Target, a bacterial Fe2OG dioxygenase domain-containing protein: MASALSACGRGRSLAERLAEAEVFSRPPDQLIVHEYEPGQGISAHVDAPAFGSVIASLSLGSAVEVELRWRELRVQRLIAPGSLLILSGLARSRFTHAIPARKSDPLPEGGRQQRGRRVSLTFRTVTR

Starting design, an 80-residue minibinder: QLYEKLVLARDEDGDEAVVEIHRLFRGELSPEELRRIIEAFVRLRDAQGVKRRPGKPRVARIDPDTDTARPVDPDDAWRQ

Predicted structure:
Amino acid sequence: MASALSACGRGRSLAERLAEAEVFSRPPDQLIVHEYEPGQGISAHVDAPAFGSVIASLSLGSAVEVELRWRELRVQRLIAPGSLLILSGLARSRFTHAIPARKSDPLPEGGRQQRGRRVSLTFRTVTR
Amino acid sequence: QLYEKLVLARDEDGDEAVVEIHRLFRGELSPEELRRIIEAFVRLRDAQGVKRRPGKPRVARIDPDTDTARPVDPDDAWRQ
């Protein structure tokens, strides 16, 4: 859905565009920016229950592997720059998510991709 | 098409774990707005105050309407 971007000249916020694209049912209340250098990560966690049922994160700059875990399940995905990652349902409420603290990630086809500087824009609603 | 939807699991009540990845989404975002958000973060980082901690990202909450930023403790970002 491209509605947020196709509103040229209107000056609509990214939060409004995400709601218009139906990523969120209403514009998210928060925007959190993380800047990662190679080697930096974030420990496994579940975002606090006070935030809504959807978390969306726009990745910029460099690719990074995200790891999600719940019970015996472990899922890893290399997230390319320019990707919007959306977590909903049990992926938001039960799976932990993490970025391993390392300087490179394995590629699906073999070999490794070195990390560069990454910026993520994470959008959340506050539960009402 | 660079859209992907993953259903990672389903629990006993039928609730699903859903991950979506939209790889064309950056082409649908205003480059100017993205630049403004990143520049607000960089200005805060450079001017005062998002402290570098070993092994940890720099984190700030952004008000995109005013282009202002407030530092967030990286160990507490998922709670803030």

All structures are computed models of the binder with its target, and all binding outcomes are predictions drawn from them rather than measurements.

## Variant 1

D11W/I21L gives a predicted loss in affinity relative to the template, the best design so far and initially the starting sequence. On the binder's first strand, W11 keeps the aspartate's contact with target L90 and adds W70. On the second, L21 extends from target L85 to R77 and I79. However, binder A9 loses target W70 and F95, and binder D15 loses L90, so the new contacts may come at the expense of existing ones.

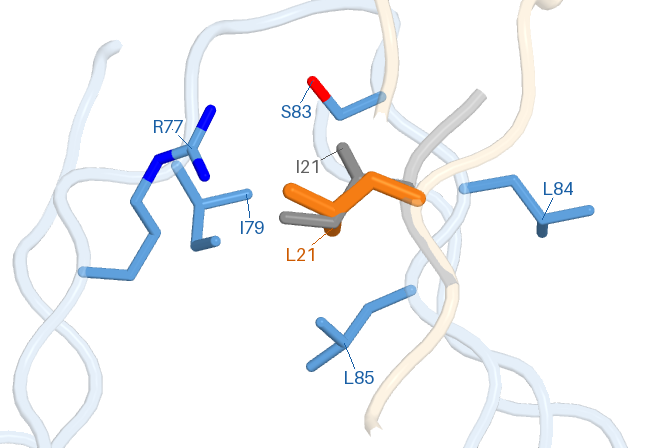
I21L near target R77, I79 and L85, with the old side chain gray, the new one orange and target residues blue. The close-ups each come from a single predicted structure, whose polar contacts are dashed; the text follows the consensus of the predictions, so the two can differ.

## Variant 2

Next to the template, the E20D/R26K variant is predicted to bind far worse. The shorter D20 preserves the second strand's backbone hydrogen bond and side-chain contact with target I86. In the following loop, K26 lacks the arginine's contact with target G82, and binder F25 trades target L18 and L84 for L14. Both replacements conserve charge, which suggests that side-chain shape matters in at least one of them.

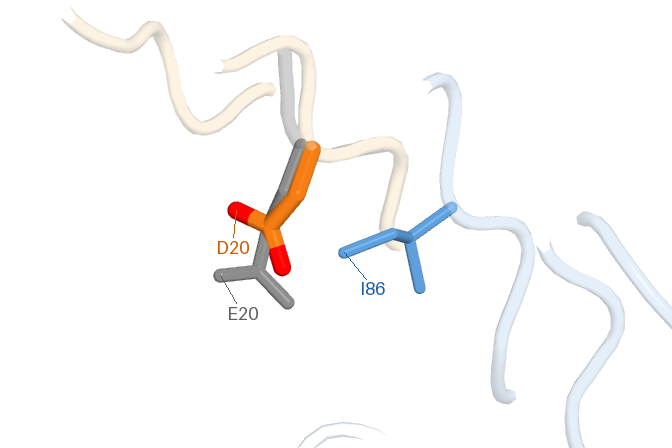
E20D beside target I86.

## Variant 3

With E33I/A60F, predicted binding holds steady, and the template is kept. In the binder's first helix, E33 touches target S13 and L14 and hydrogen-bonds to the L14 backbone, all of which isoleucine gives up. On the third strand, F60 retains the backbone bond to target V33 and adds side-chain contact. The effects may offset each other, or both may be small.

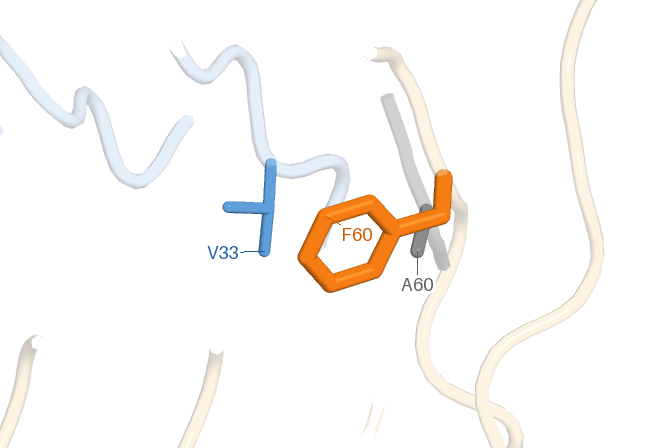
A60F beside target V33.

## Variant 4

Following S30Y/E33Y, the binder is expected to bind about as tightly as the template. Loop residue S30 only grazes target R17, whereas Y30 lies against target L60. Y33 stays on target L14 without the glutamate's hydrogen bond, which again appears dispensable. Binder F25 loses target L18 and L84, so the aromatic rings seem to redistribute contact without a net benefit.

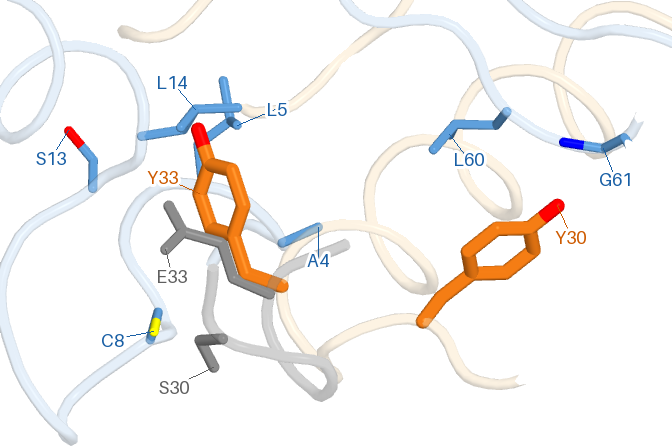
S30Y and E33Y with target residues including S13, L14 and L60.

## Variant 5

E4L/E28L leaves the modelled interaction essentially as strong as before. Leucine at position 4 removes the first strand's salt bridge to target R77. Loop residue 28, previously without a persistent partner, now rests against target R17. The salt bridge may contribute little, or the new nonpolar contact may compensate for it.

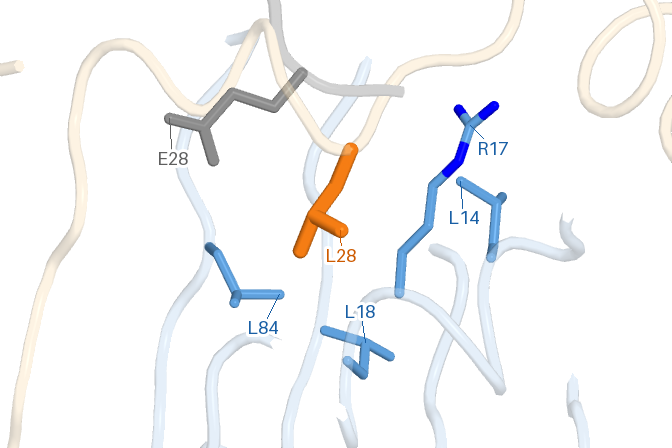
E28L near target L14, R17, L18 and L84, with the old binder superposed on the new pose.

## Variant 6

For A17Q/A60L, the prediction is no real difference in affinity. On the binder's second strand, A17 fits against target L90, A91 and F95, while the larger, polar glutamine touches only L90. Binder A9 also loses target W70 and F95. L60 preserves the backbone bond to target V33. The contacts alone do not explain why thinning this hydrophobic cluster is tolerated.

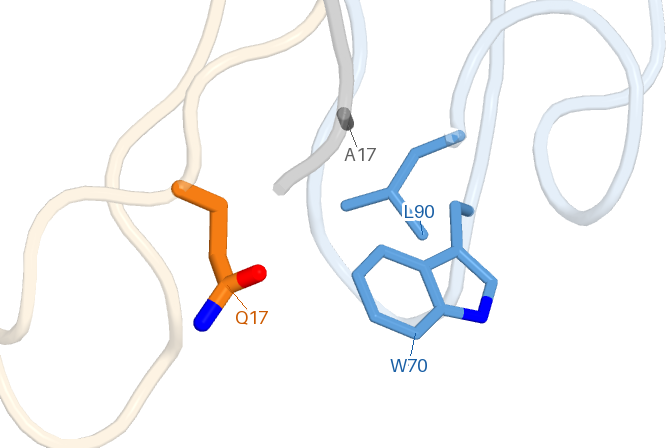
A17Q near target W70 and L90, with the old binder superposed on the new pose.

## Variant 7

Compared with the template, the E4D/D11H variant is predicted to bind worse. D4 keeps its charge but loses the salt bridge to target R77, presumably for lack of reach. H11 makes only marginal contact with target L90, and binder A9 loses target W70. Since the bridge is expendable in variant 5, suspicion falls on position 11, where both ring-bearing replacements accompany weaker predicted binding, although neither is tested alone.

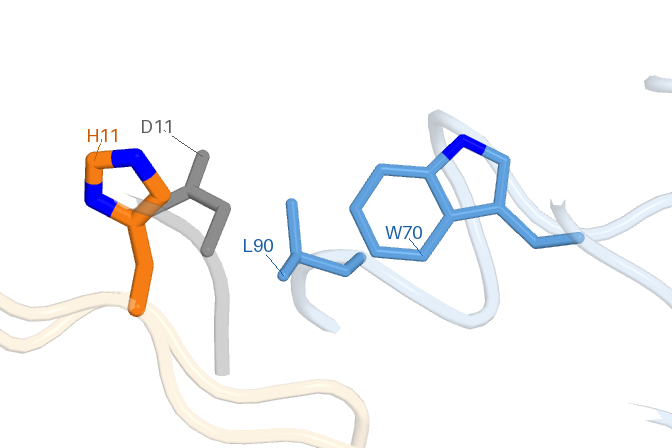
D11H near target W70 and L90.

## Variant 8

With V18I/A60I, predicted binding improves, and this variant becomes the template. Both strand positions keep their backbone hydrogen bonds, 18 to target S88 and 60 to target V33. The contact gains lie elsewhere: binder L44 meets target M1, binder P64 meets D29, and binder W78 meets A48. Beta-branched isoleucine favors strand conformations and may steady the pairing, particularly in place of alanine, but the contacts offer no direct explanation and neither replacement can be credited alone.

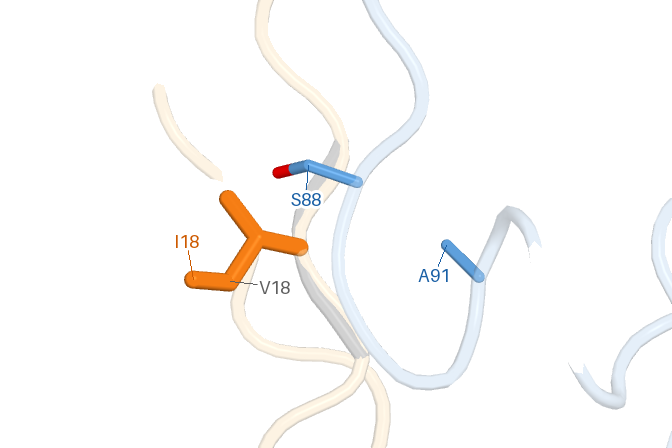
V18I near target S88 and A91.

## Variant 9

Following A17L/I62M, the binder is expected to bind much less tightly than the new template. L17 retains target L90 but loses A91 and F95, while binder L8 loses target L68 and binder A9 loses W70 and F95. On the third strand, M62 stays paired with target L31 but exchanges L5 for S3. Similar losses around position 17 are tolerated in variant 6, so the flexible methionine, or the combination, may be responsible.

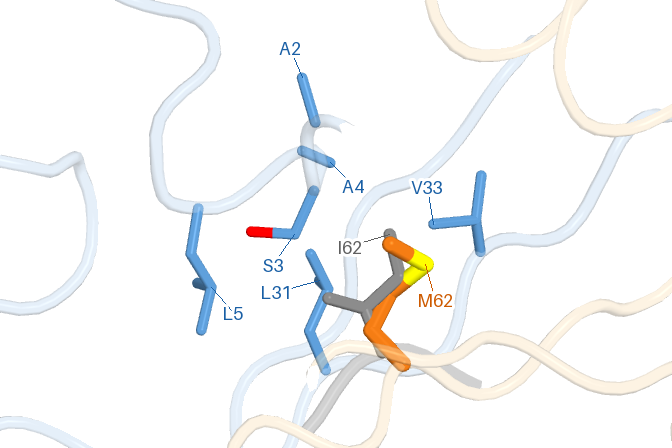
I62M among target residues including S3, L5, L31 and V33.

## Variant 10

R23F/L34F leaves the predicted strength of the interaction undisturbed, and the template stays. At the end of the binder's second strand, F23, like the arginine, only skims the target's A80–S83 turn. In the first helix, F34 keeps the leucine's contact with target L60 and adds G82. The extra aromatic surface apparently finds little to bury.

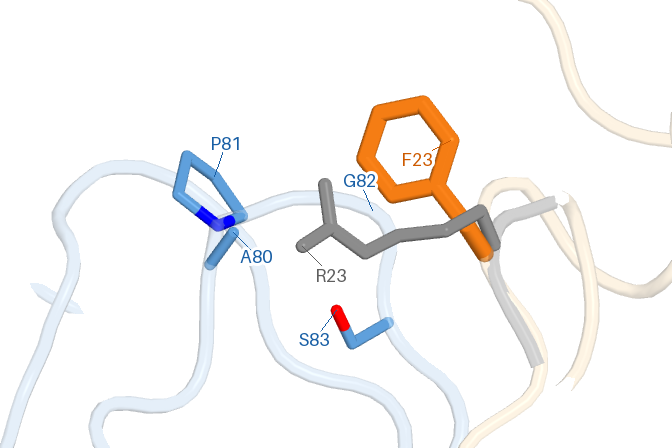
R23F beside target A80, P81, G82 and S83.

## Variant 11

The predicted effect of T68A/R79Q on affinity is negligible. T68, on the binder's fourth strand, brushes target A2, and R79, in its terminal loop, brushes target A48 and F51. Neither replacement maintains a contact, and binder W78 shifts from target A48 to I42. Both replaced positions appear peripheral.

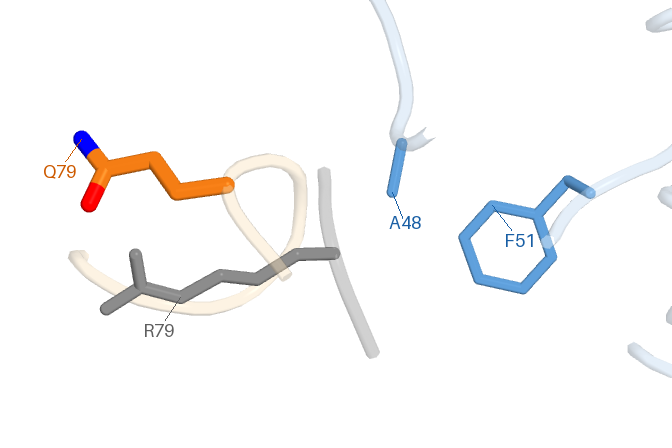
R79Q near target A48 and F51.

## Variant 12

Next to the template, the V59Q/I62Y variant is predicted to bind worse. Q59 gains a hydrogen bond to target H34 but loses the valine's contact with I32. Y62 keeps target L5 and L31, including the backbone bond, while binder R61 loses target Q30 and binder A77 loses its bond to R124. Removing two beta-branched residues may loosen the third strand by more than a new hydrogen bond repays.

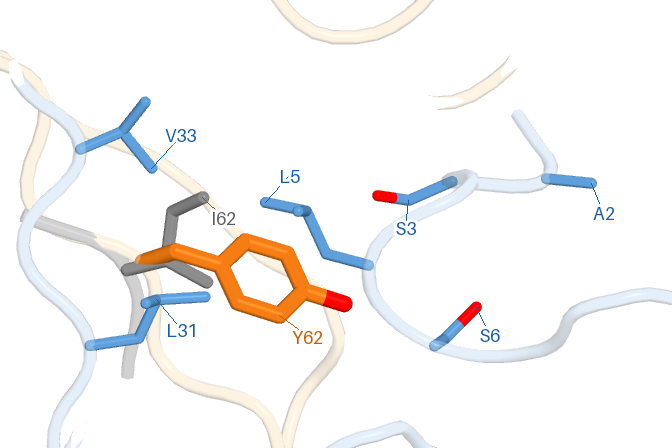
I62Y among target residues including L5, L31 and V33.

## Variant 13

With F41L/I62M, predicted binding deteriorates. In the first helix, L41 keeps target V33 and trades E35 for L121, while binder I37 loses target L60 and L121. M62 remains on target L31, leaves L5 and picks up A2 and V33. Every variant replacing I62 is predicted to be weaker, which suggests that isoleucine suits this nonpolar site, although each carries a second replacement.

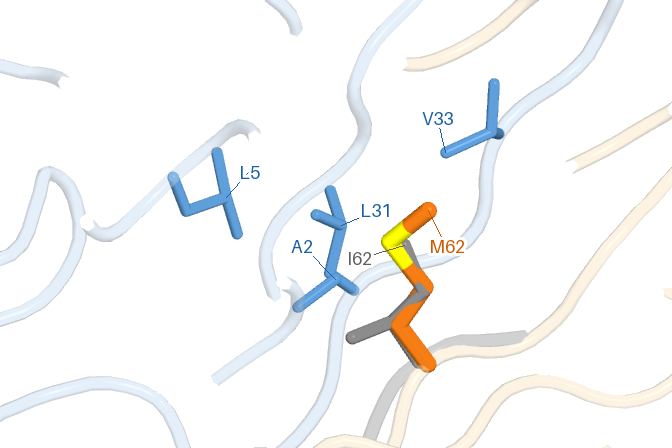
I62M near target A2, L5, L31 and V33.

## Variant 14

Following R61A/P64L, the binder is expected to bind more tightly, and both replacements enter the template. A61 gives up the arginine's contact with target Q30. In the loop after the third strand, P64 touches only target D29, whereas L64 contacts G11, D29, L31 and F123 and forms backbone hydrogen bonds with R12 and D29. Binder A40 and F41 also gain target A7. Unlike proline, leucine has a backbone NH to donate, so it plausibly extends the strand pairing while filling a nonpolar site. A contribution from R61A cannot be excluded.

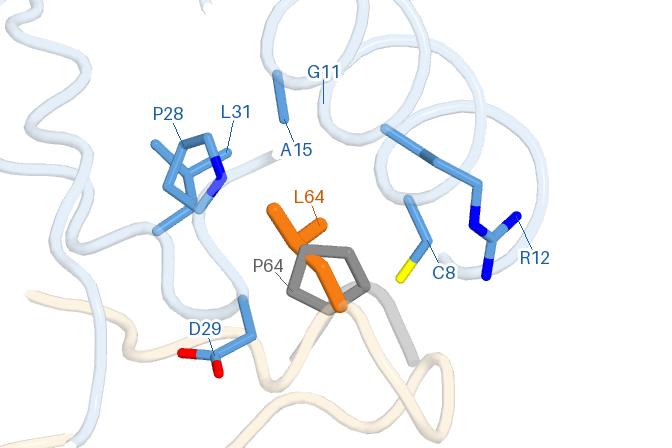
P64L among target residues including G11, R12, D29 and L31.

## Variant 15

E20W/A47N weakens the modelled interaction relative to the updated template. W20 keeps the backbone bond and side-chain contact with target I86, but binder H22 loses its contact with that residue. In the first helix, N47 is as marginal to target S3 as the alanine. Both a smaller and a larger residue at position 20 thus accompany predicted losses, hinting at a preference for glutamate that the contacts do not explain.

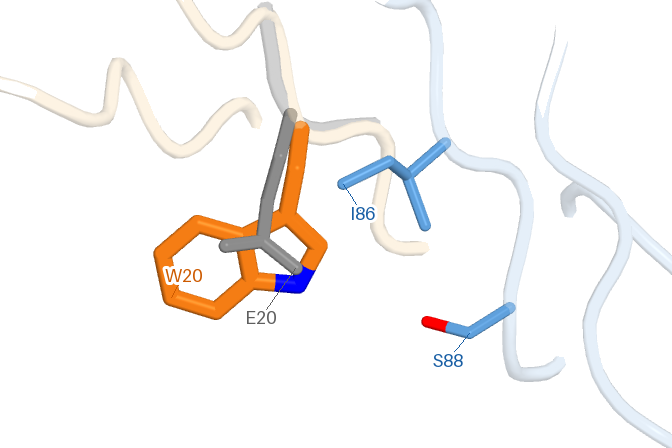
E20W near target I86 and S88.

## Variant 16

For I38A/Q48L, the prediction is essentially unchanged affinity. Both positions lie in the binder's first helix. A38 still touches target L60 and adds V119, while position 48 has no lasting target contact as either residue. The helix apparently accommodates a smaller side chain at 38, perhaps by settling closer.

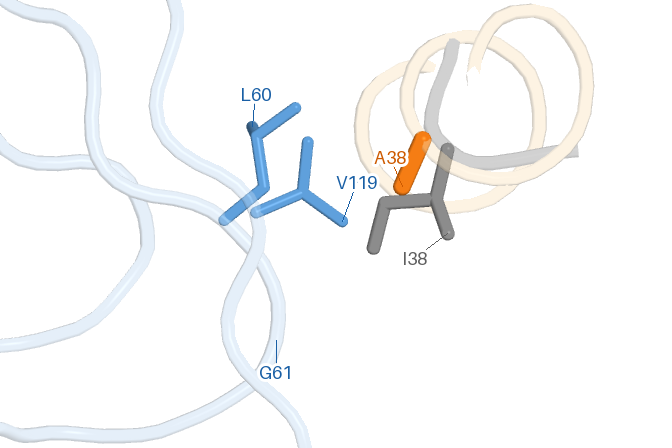
I38A near target L60, G61 and V119.

## Variant 17

The H22I/D65R variant is predicted to bind about as well as the template. On the second strand, I22 reproduces the histidine's backbone bond to target L84 and its contacts with L84 and I86. Loop residue D65 forms a salt bridge with target R128 but lies near the like-charged D29. R65 contacts D29 and lies near R128, seemingly exchanging one repulsion for another.

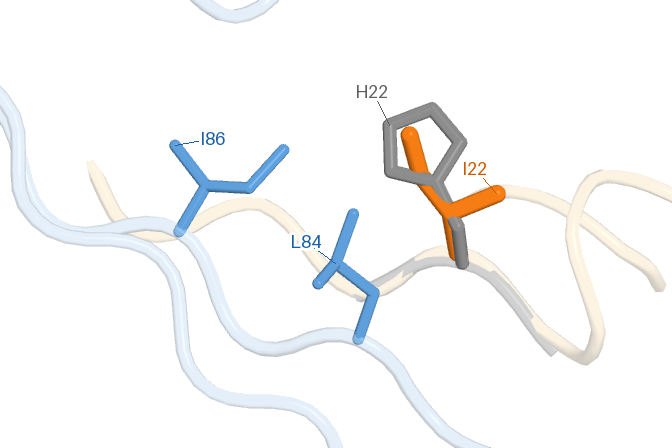
H22I beside target L84 and I86.

## Variant 18

With H22I/R36E, predicted binding holds steady. I22 again preserves the contacts with target L84 and I86. Helix position 36 only grazes target R10 with either charge, probably too distantly for the reversal to supply a useful attraction.

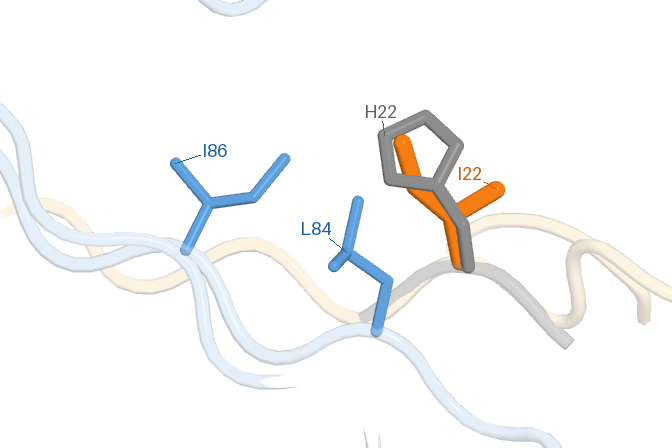
H22I with target L84 and I86.

## Variant 19

Following H22I/E28P, the binder is expected to bind about as tightly as the template, which is retained. I22 behaves as before, and loop residue P28 replaces a salt bridge to target R17 with nonpolar contact. The repeated neutral result with H22I suggests that this position depends more on backbone pairing than on the imidazole ring.

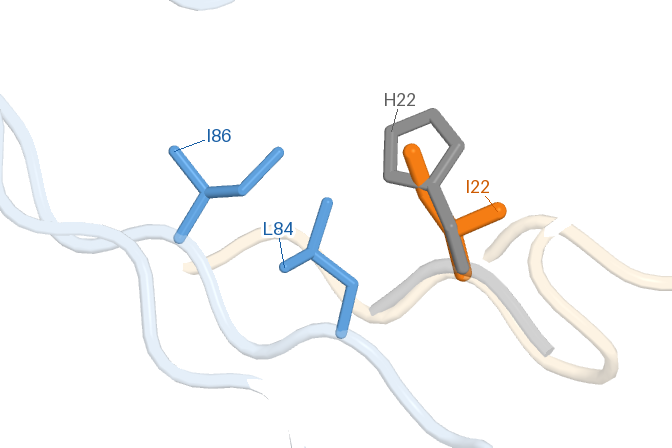
H22I near target L84 and I86.

## Final design

The best design overall is variant 14, which carries V18I/A60I/R61A/P64L. It is predicted to bind far better than the starting design, and its interface is modelled with confidence.

Final sequence: QLYEKLVLARDEDGDEAIVEIHRLFRGELSPEELRRIIEAFVRLRDAQGVKRRPGKPRVIAIDLDTDTARPVDPDDAWRQ

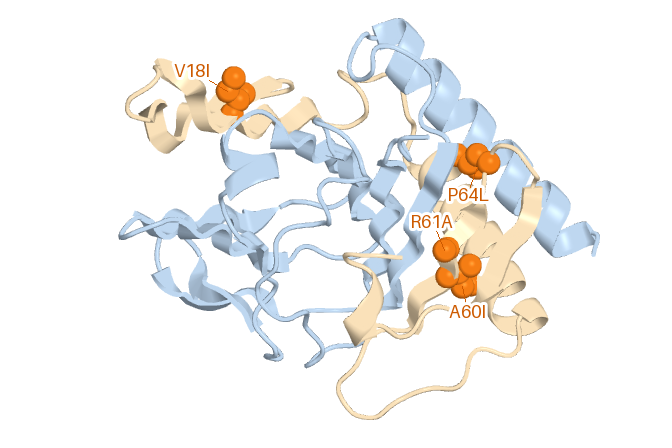
The whole final complex, with the target pale blue, the binder pale orange and side chains that differ from the start as orange spheres.

## What the predictions favor

The predictions favor a binder that pairs with two target strands through backbone hydrogen bonds. Binder positions 16–24 follow target L90 to G82, and positions 58–64 follow target E35 to D29. The preferred design has beta-branched residues at 18, 59, 60 and 62, alanine at 61, and leucine at 64, where a free backbone NH and a nonpolar side chain can both engage the target. Because replacements come in pairs, these individual preferences remain inferences.

Hydrophobic contacts support the pairing. Binder L8, A9 and A17 cover the patch around target F95, binder F25 meets target L14, L18 and L84, and the first helix presents L34, I37 and I38 to target L60 and F41 to target L31, V33 and L121. Binder positions 22, 23, 28, 33, 36, 38 and 65 tolerate the replacements tried, and the peripheral charge changes bring no predicted gain.

The predictions argue against bulky rings at binder position 11, methionine or tyrosine at 62, and proline at 64, and for leaving E20, R26 and F41 in place. Added bulk is not favored where it disturbs neighboring contacts.